The starting design was an antibody Fv set against the RNA-binding protein Hfq from Acidobacteriota. In it, CDR-H1 lay on the target strand around I29 and K31 and on the A45 loop, while CDR-H3 and CDR-L3 met the stretch from K67 to L74. All structures and binding outcomes here are computed predictions, not measurements.

Target sequence: MNIQDEFLNNARKDKTILAVFFTNGKKIIGKIKNFDRFTILLELANKQEQLVFKHAISSMTPAKYMKQRQHFPLD

Starting design: VH: EVQLVESGGGVVQPGRSLRLSCAASEFSLSFFSMHWVRQAPGKGLEWVALIRSDGSKKYYADSVKGRFTISRDNSKNTLYLQMNSLRAEDTAVYYCAREPLGIDDDDEYGAVWGQGTTVTVSS VL: EIVMTQSPAFMSATPGDKVNISCKASQDVRDGVNWYQQKPGEAAIFIIQETNTLQPGISPRFSGSGYGTDFTLTINNIESEDAAYYFCLQDYYLPETFGGGTKVEIK

A model of the two together, with the target as the first chain:
Amino acid sequence: MNIQDEFLNNARKDKTILAVFFTNGKKIIGKIKNFDRFTILLELANKQEQLVFKHAISSMTPAKYMKQRQHFPLD
Amino acid sequence: EVQLVESGGGVVQPGRSLRLSCAASEFSLSFFSMHWVRQAPGKGLEWVALIRSDGSKKYYADSVKGRFTISRDNSKNTLYLQMNSLRAEDTAVYYCAREPLGIDDDDEYGAVWGQGTTVTVSS
Amino acid sequence: EIVMTQSPAFMSATPGDKVNISCKASQDVRDGVNWYQQKPGEAAIFIIQETNTLQPGISPRFSGSGYGTDFTLTINNIESEDAAYYFCLQDYYLPETFGGGTKVEIK
């Protein structure tokens, strides 16, 4: 089982909004449109697509785990 | 430029229904949680409803719960507010608003408000 | 719901003044208070996120502070263009709730 492929495919199917961190310190926010062995095609909030190369990525996380507003129901 | 444009307001009698639309331009609505906020004539702002970016959860102010339904169609890049059983106290300008994605001061993911659409409920 | 009590309801200021607007929450909302500016006939403009994060394009004369239940919007060197209504919003709990607003006039 390939942990990378499982994560990427689940994120793509679930349309997860991801923060993608690059080894050069830059970050982008996107949804996985598709991926192959070497690349990930991201859909960005400005409706553009960006092809990113996996070797340039340091980490990814769902954007909900970043510094965001939380909404707690009262009762 | 990044914009939200509301439409569907009008004058209606109490007990009737209206559906408001909010069209997003130059950004994908599917990335953002969205809100409706209203302002009665000469009054302050009142939060009305929230829908999460994927439509999974919806929340309402007590004053509209059971009567209003927030929804989104991400494929049409449009937010909706279905308003049923309208009352005189629902008379207001209705704004749609994009919730910031994060707390960073990044302009690309920041708040956006529409200019509003007016709903008048009177007999 | 969380009641946001905003004071004063009205104030008049002279250009160059330092102005403080208070917002008090009926219970602990952490840092979950936002501030909006609204000029007559216009939509509100987001100025401060989560207590103290100044929004892009907003003058650094604006600042925010507080935590828990007591929050303050500060306008340094107030200018005639700052004449507006100011609203706080808590968004830590649902339903989200606005303060009643503060009208600021400039003499």

H: and L: mark the binder's heavy and light chains, and unprefixed residues belong to the target. Numbering is sequential along each chain. The parent is the best design so far, from which each round began.

## Round 1: H:L29F

H:L29, in CDR-H1, had no steady target contact. The H:L29F variant was predicted to perform far worse than the parent, and it gave no reliable pose. The larger ring may have distorted the loop from within.

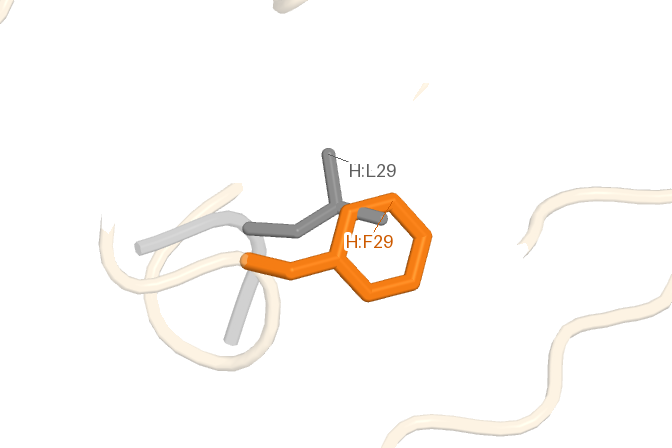
H:L29F, old side chain gray and new orange, with no target residues (blue in the close-ups) near enough to draw. Each close-up shows one of several predicted models, with close polar atoms joined by dashes; only those that persist from model to model count as bonds in the text.

## Round 2: H:F31A

H:F31, in CDR-H1, packed against I17, I29, G30, K31, L44 and A45. With H:F31A in place, modelled engagement was far worse, and no dependable pose emerged. A methyl group probably could not cover this largely hydrophobic patch.

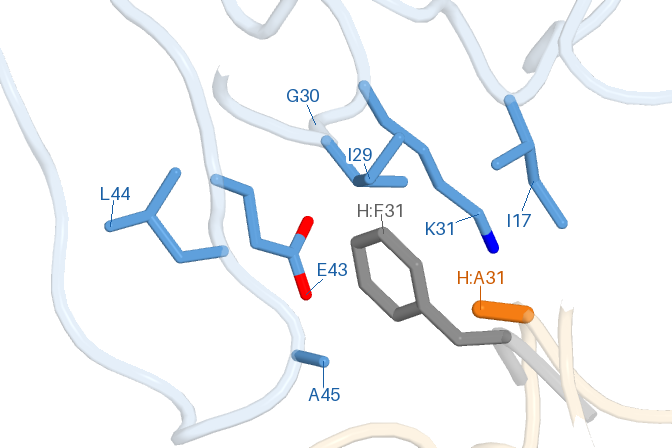
H:F31A laid onto the parent's pose, near I17, I29, K31, L44 and A45.

## Round 3: H:R52E

H:R52, in CDR-H2, only grazed H71. When H:R52E was applied, predicted binding went up, and the variant became the parent. The glutamate made no steady contact, so direct interactions did not explain the gain. Reversing the charge may have suited the basic stretch containing K67 and R69.

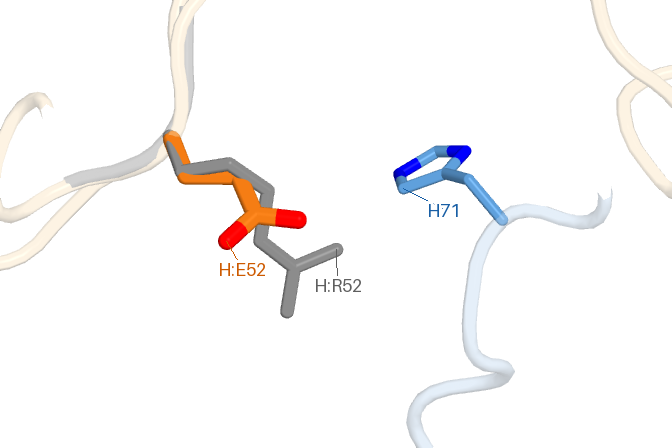
H:R52E beside H71.

## Round 4: H:P100E

H:P100, in CDR-H3, had no lasting contact with the target. What H:P100E did was boost predicted binding, and it was carried forward. The glutamate formed a salt bridge with R69, which the starting design already paired with H:E99, L:D91 and L:E96. That added charge pairing likely accounted for the gain.

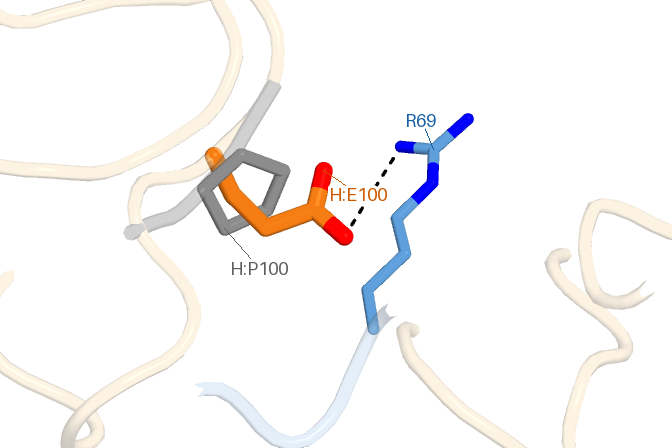
H:P100E beside R69.

## Round 5: L:L94Q

L:L94, in CDR-L3, packed on H71 and F72 and made backbone hydrogen bonds with F72 and L74. The model rated L:L94Q an improvement, and it was kept. Glutamine preserved those contacts, while H:E52 and H:Y59 now packed on H71 and H:Y59 hydrogen-bonded to its backbone. A polar side chain may have let H71 settle against CDR-H2.

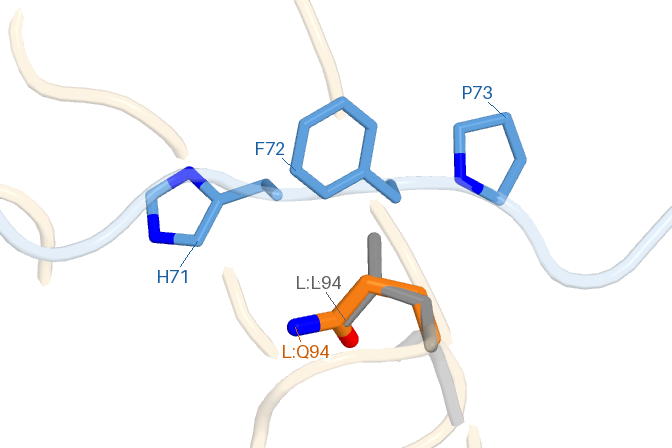
L:L94Q with H71, F72 and P73.

## Round 6: H:F27L

H:F27, in CDR-H1, brushed A45, N46 and K47. The H:F27L variant performed far worse than the parent in the prediction and was dropped. Leucine still skimmed A45 and K47, and H:Y59 gained packing on P73, but CDR-H3 lost its salt bridges from H:E100 to R69 and H:D104 to K27, along with H:G102's backbone bond to Q68. The ring may have braced the binder's loops.

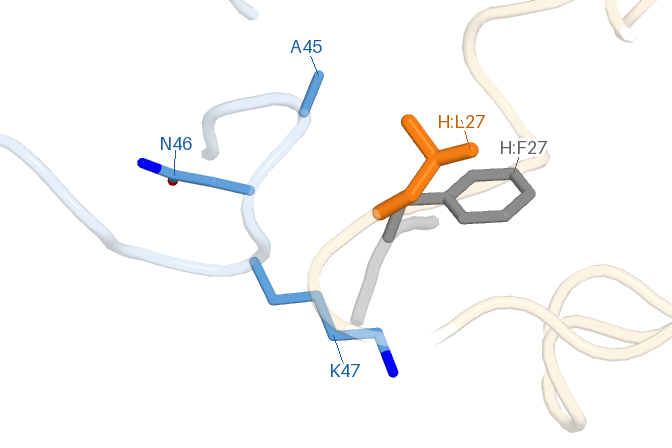
H:F27L near A45, N46 and K47.

## Round 7: H:F27I

Isoleucine next replaced the same lightly touching phenylalanine. With H:F27I in place, the target was predicted to be engaged far less well. The light contacts remained, but H:G102 lost Q68, H:I103 lost A63 and H:D104 lost K27. Hydrophobicity alone apparently could not replace the ring's size and shape.

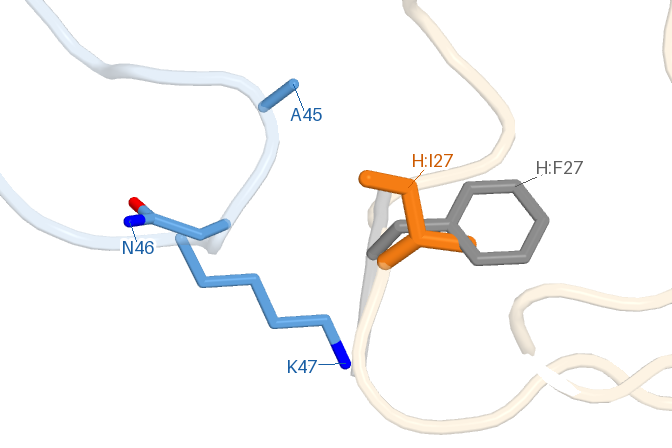
H:F27I near A45, N46 and K47.

## Round 8: H:S30L

H:S30, in CDR-H1, hydrogen-bonded to K31 through both backbone and side chain. On applying H:S30L, computed binding fell sharply. Leucine made neither bond and only grazed I17 and K31, suggesting that the site favored a small polar residue.

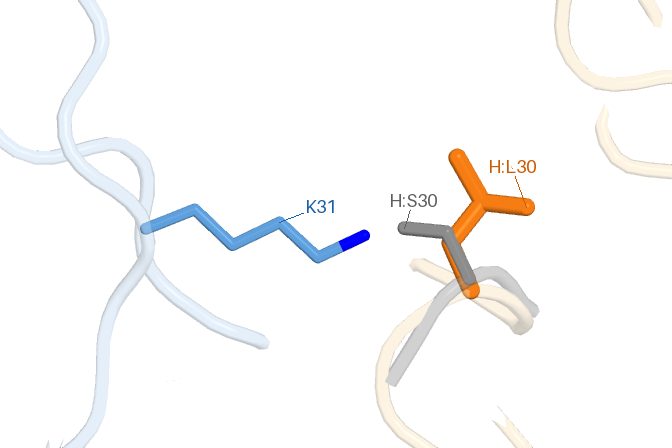
H:S30L beside K31.

## Round 9: H:S30R

The serine bonded to K31 was then changed to arginine. H:S30R greatly reduced predicted binding and left no trustworthy pose. Arginine can form hydrogen bonds, but it was probably too long here, and its charge may have repelled K31.

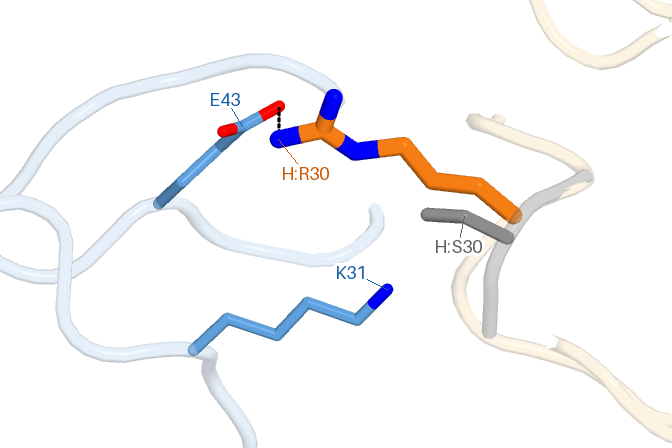
H:S30R with K31 and E43.

## Round 10: L:Q94M

L:Q94 packed on H71 and F72, with backbone bonds to F72 and L74. L:Q94M was likely a large setback, by the prediction. Methionine packed on R69 instead and made backbone bonds with Q70 and F72. H:E52's packing on H71 disappeared, as did the CDR-H3 links to Q68 and K27. Like leucine, methionine lacks the amide that may have helped seat this segment.

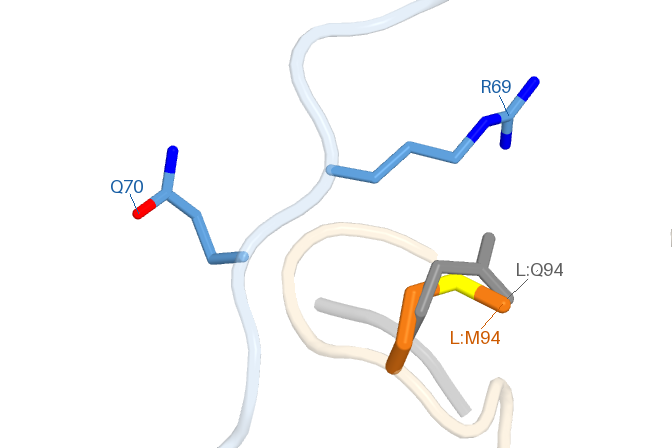
L:Q94M with R69 and Q70, the old binder laid onto the new pose.

## Round 11: H:E100I

H:E100 held a salt bridge with R69. Against the target, the H:E100I variant was computed to perform far worse than the parent. Isoleucine found no steady contact and H:G102 lost Q68, although L:D91 gained a backbone hydrogen bond to R69. Neither proline nor isoleucine could pair with the arginine, which pointed to charge as the useful feature.

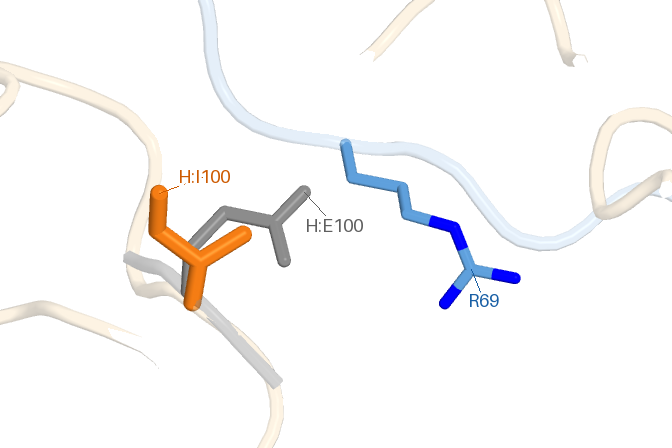
H:E100I beside R69.

## Round 12: H:S30W

Tryptophan took the place of H:S30, the hydrogen-bonding partner of K31. With H:S30W, predicted engagement was much poorer. The backbone bond survived and the ring packed on K31, but the side-chain bond went, H:F31 lost I29 and H:G102 lost Q68. All three replacements were larger than serine, so crowding was a plausible shared cause.

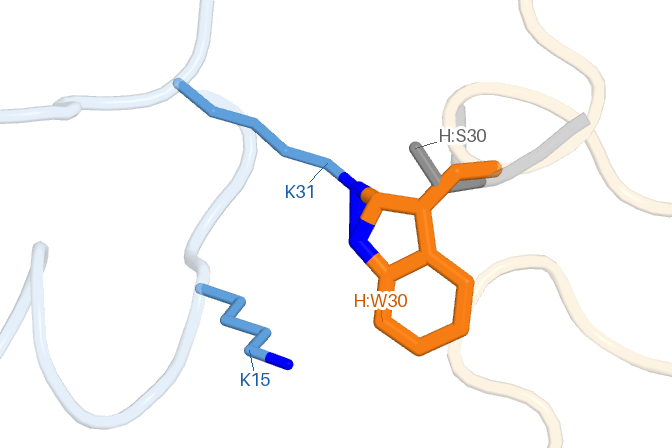
H:S30W with K15 and K31.

## Round 13: H:F31E

This substitution put glutamate in place of the ring that spanned I17, I29, L44 and their neighbors. Once H:F31E was applied, modelled binding dropped steeply, and no credible pose was found. Despite the nearby K31, the patch seemed to need broad nonpolar packing, which neither glutamate nor alanine supplied.

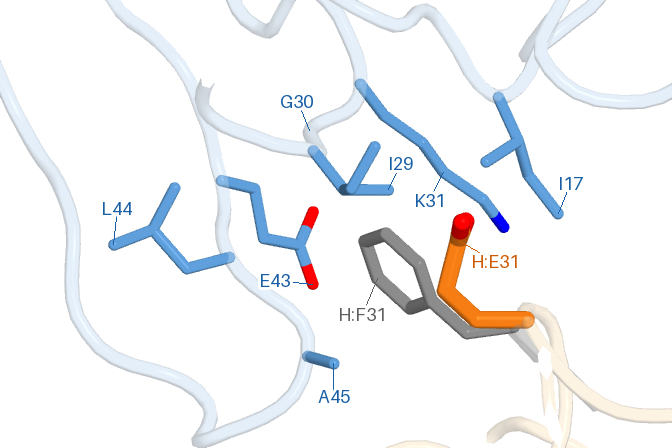
H:F31E laid onto the parent's pose, near I17, I29, K31, E43 and L44.

## Round 14: H:G102P

H:G102, in CDR-H3, shared a backbone hydrogen bond with Q68. The effect of H:G102P was to reduce predicted binding, and the parent stayed. Proline packed on M66 and K67 without making that bond. H:E52's packing and H:E99's hydrogen bond to H71 were lost, as was H:I103's contact with A63. Proline's rigid backbone and missing amide hydrogen were likely responsible.

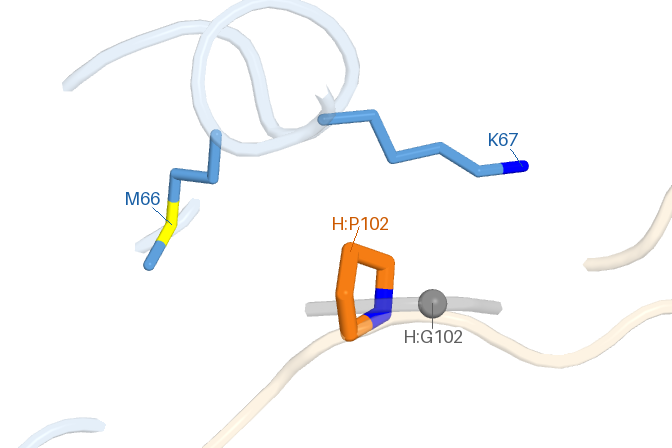
H:G102P with M66 and K67.

## Round 15: L:E50A

L:E50, in CDR-L2, by now made only glancing contact with R69. In the model, L:E50A was likely a wash, and it was not adopted. Alanine had no steady contact. With other acidic residues pairing with R69, this peripheral one appeared dispensable.

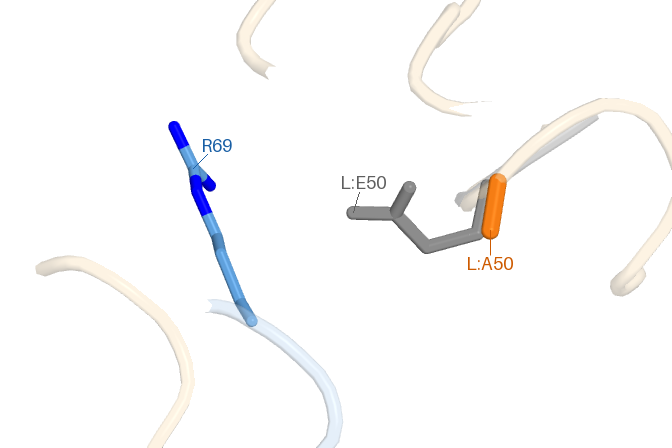
L:E50A near R69.

## Round 16: H:L101P

H:L101, in CDR-H3, packed on I29. The H:L101P variant was predicted to fare far worse than the parent. The pose shifted: the proline, H:F31 and H:F32 packed on Y65, H:E52 paired with K64, and both H:L50 and H:E52 left H71. Losing leucine's hold on I29 may have let the binder slide.

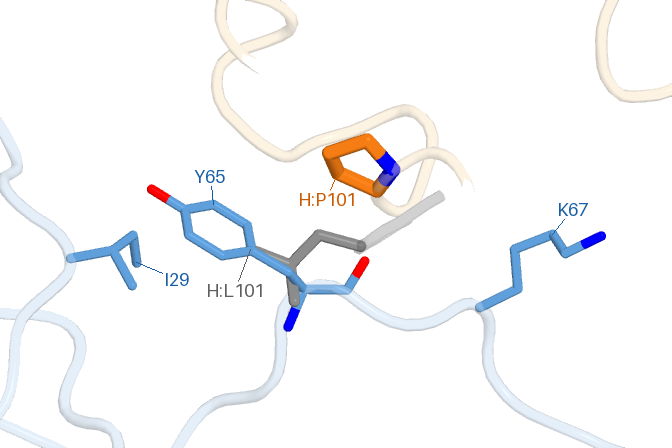
H:L101P with I29, Y65 and K67.

## Round 17: H:L101S

Serine replaced the same leucine on I29. With H:L101S in place, computed engagement was far worse. Serine merely skimmed Y65, while H:F31 lost I29, H:Y59 lost its bond to the H71 backbone and H:E100 lost R69. Since flexible serine also fared badly, the missing hydrophobic reach seemed a better explanation than proline's rigidity alone.

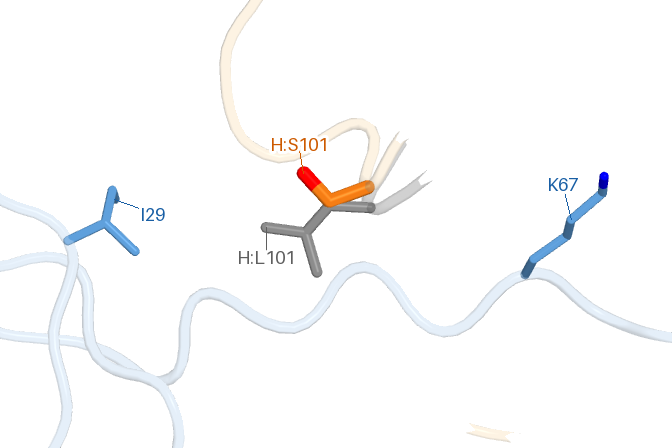
H:L101S with I29 and K67.

## The final design

The best design came from round 5 and carried H:R52E, H:P100E and L:L94Q. It was predicted to bind far better than the start, with a confidently modelled interface.

Final design: VH: EVQLVESGGGVVQPGRSLRLSCAASEFSLSFFSMHWVRQAPGKGLEWVALIESDGSKKYYADSVKGRFTISRDNSKNTLYLQMNSLRAEDTAVYYCAREELGIDDDDEYGAVWGQGTTVTVSS VL: EIVMTQSPAFMSATPGDKVNISCKASQDVRDGVNWYQQKPGEAAIFIIQETNTLQPGISPRFSGSGYGTDFTLTINNIESEDAAYYFCLQDYYQPETFGGGTKVEIK

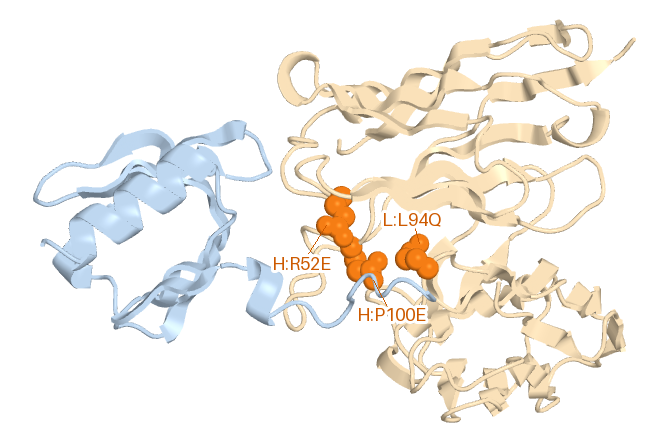
The final complex, target pale blue and binder pale orange, with side chains changed from the start as orange spheres.

On the patch around I17, I29 and L44, the predictions favored sizeable hydrophobic side chains: phenylalanine at H:31 and leucine at H:101. Beside them, small polar H:S30 suited K31. H:F27 and H:L29 were best left alone despite little direct contact, probably because they shaped the loop.

Along the stretch from Q68 to L74, the predictions favored acidic and polar partners. H:E99, H:E100, L:D91 and L:E96 paired with R69, whereas L:E50 mattered little. Glutamate was preferred to arginine at H:52, near H71, and glutamine at L:94 to leucine or methionine. Glycine at H:102 allowed a backbone bond to Q68, and H:D104 paired with K27.

The changes to avoid, on these predictions, were bulk at H:30, small or charged residues at H:31, a shorter side chain at H:101, proline at H:101 or H:102, and loss of the acid at H:100.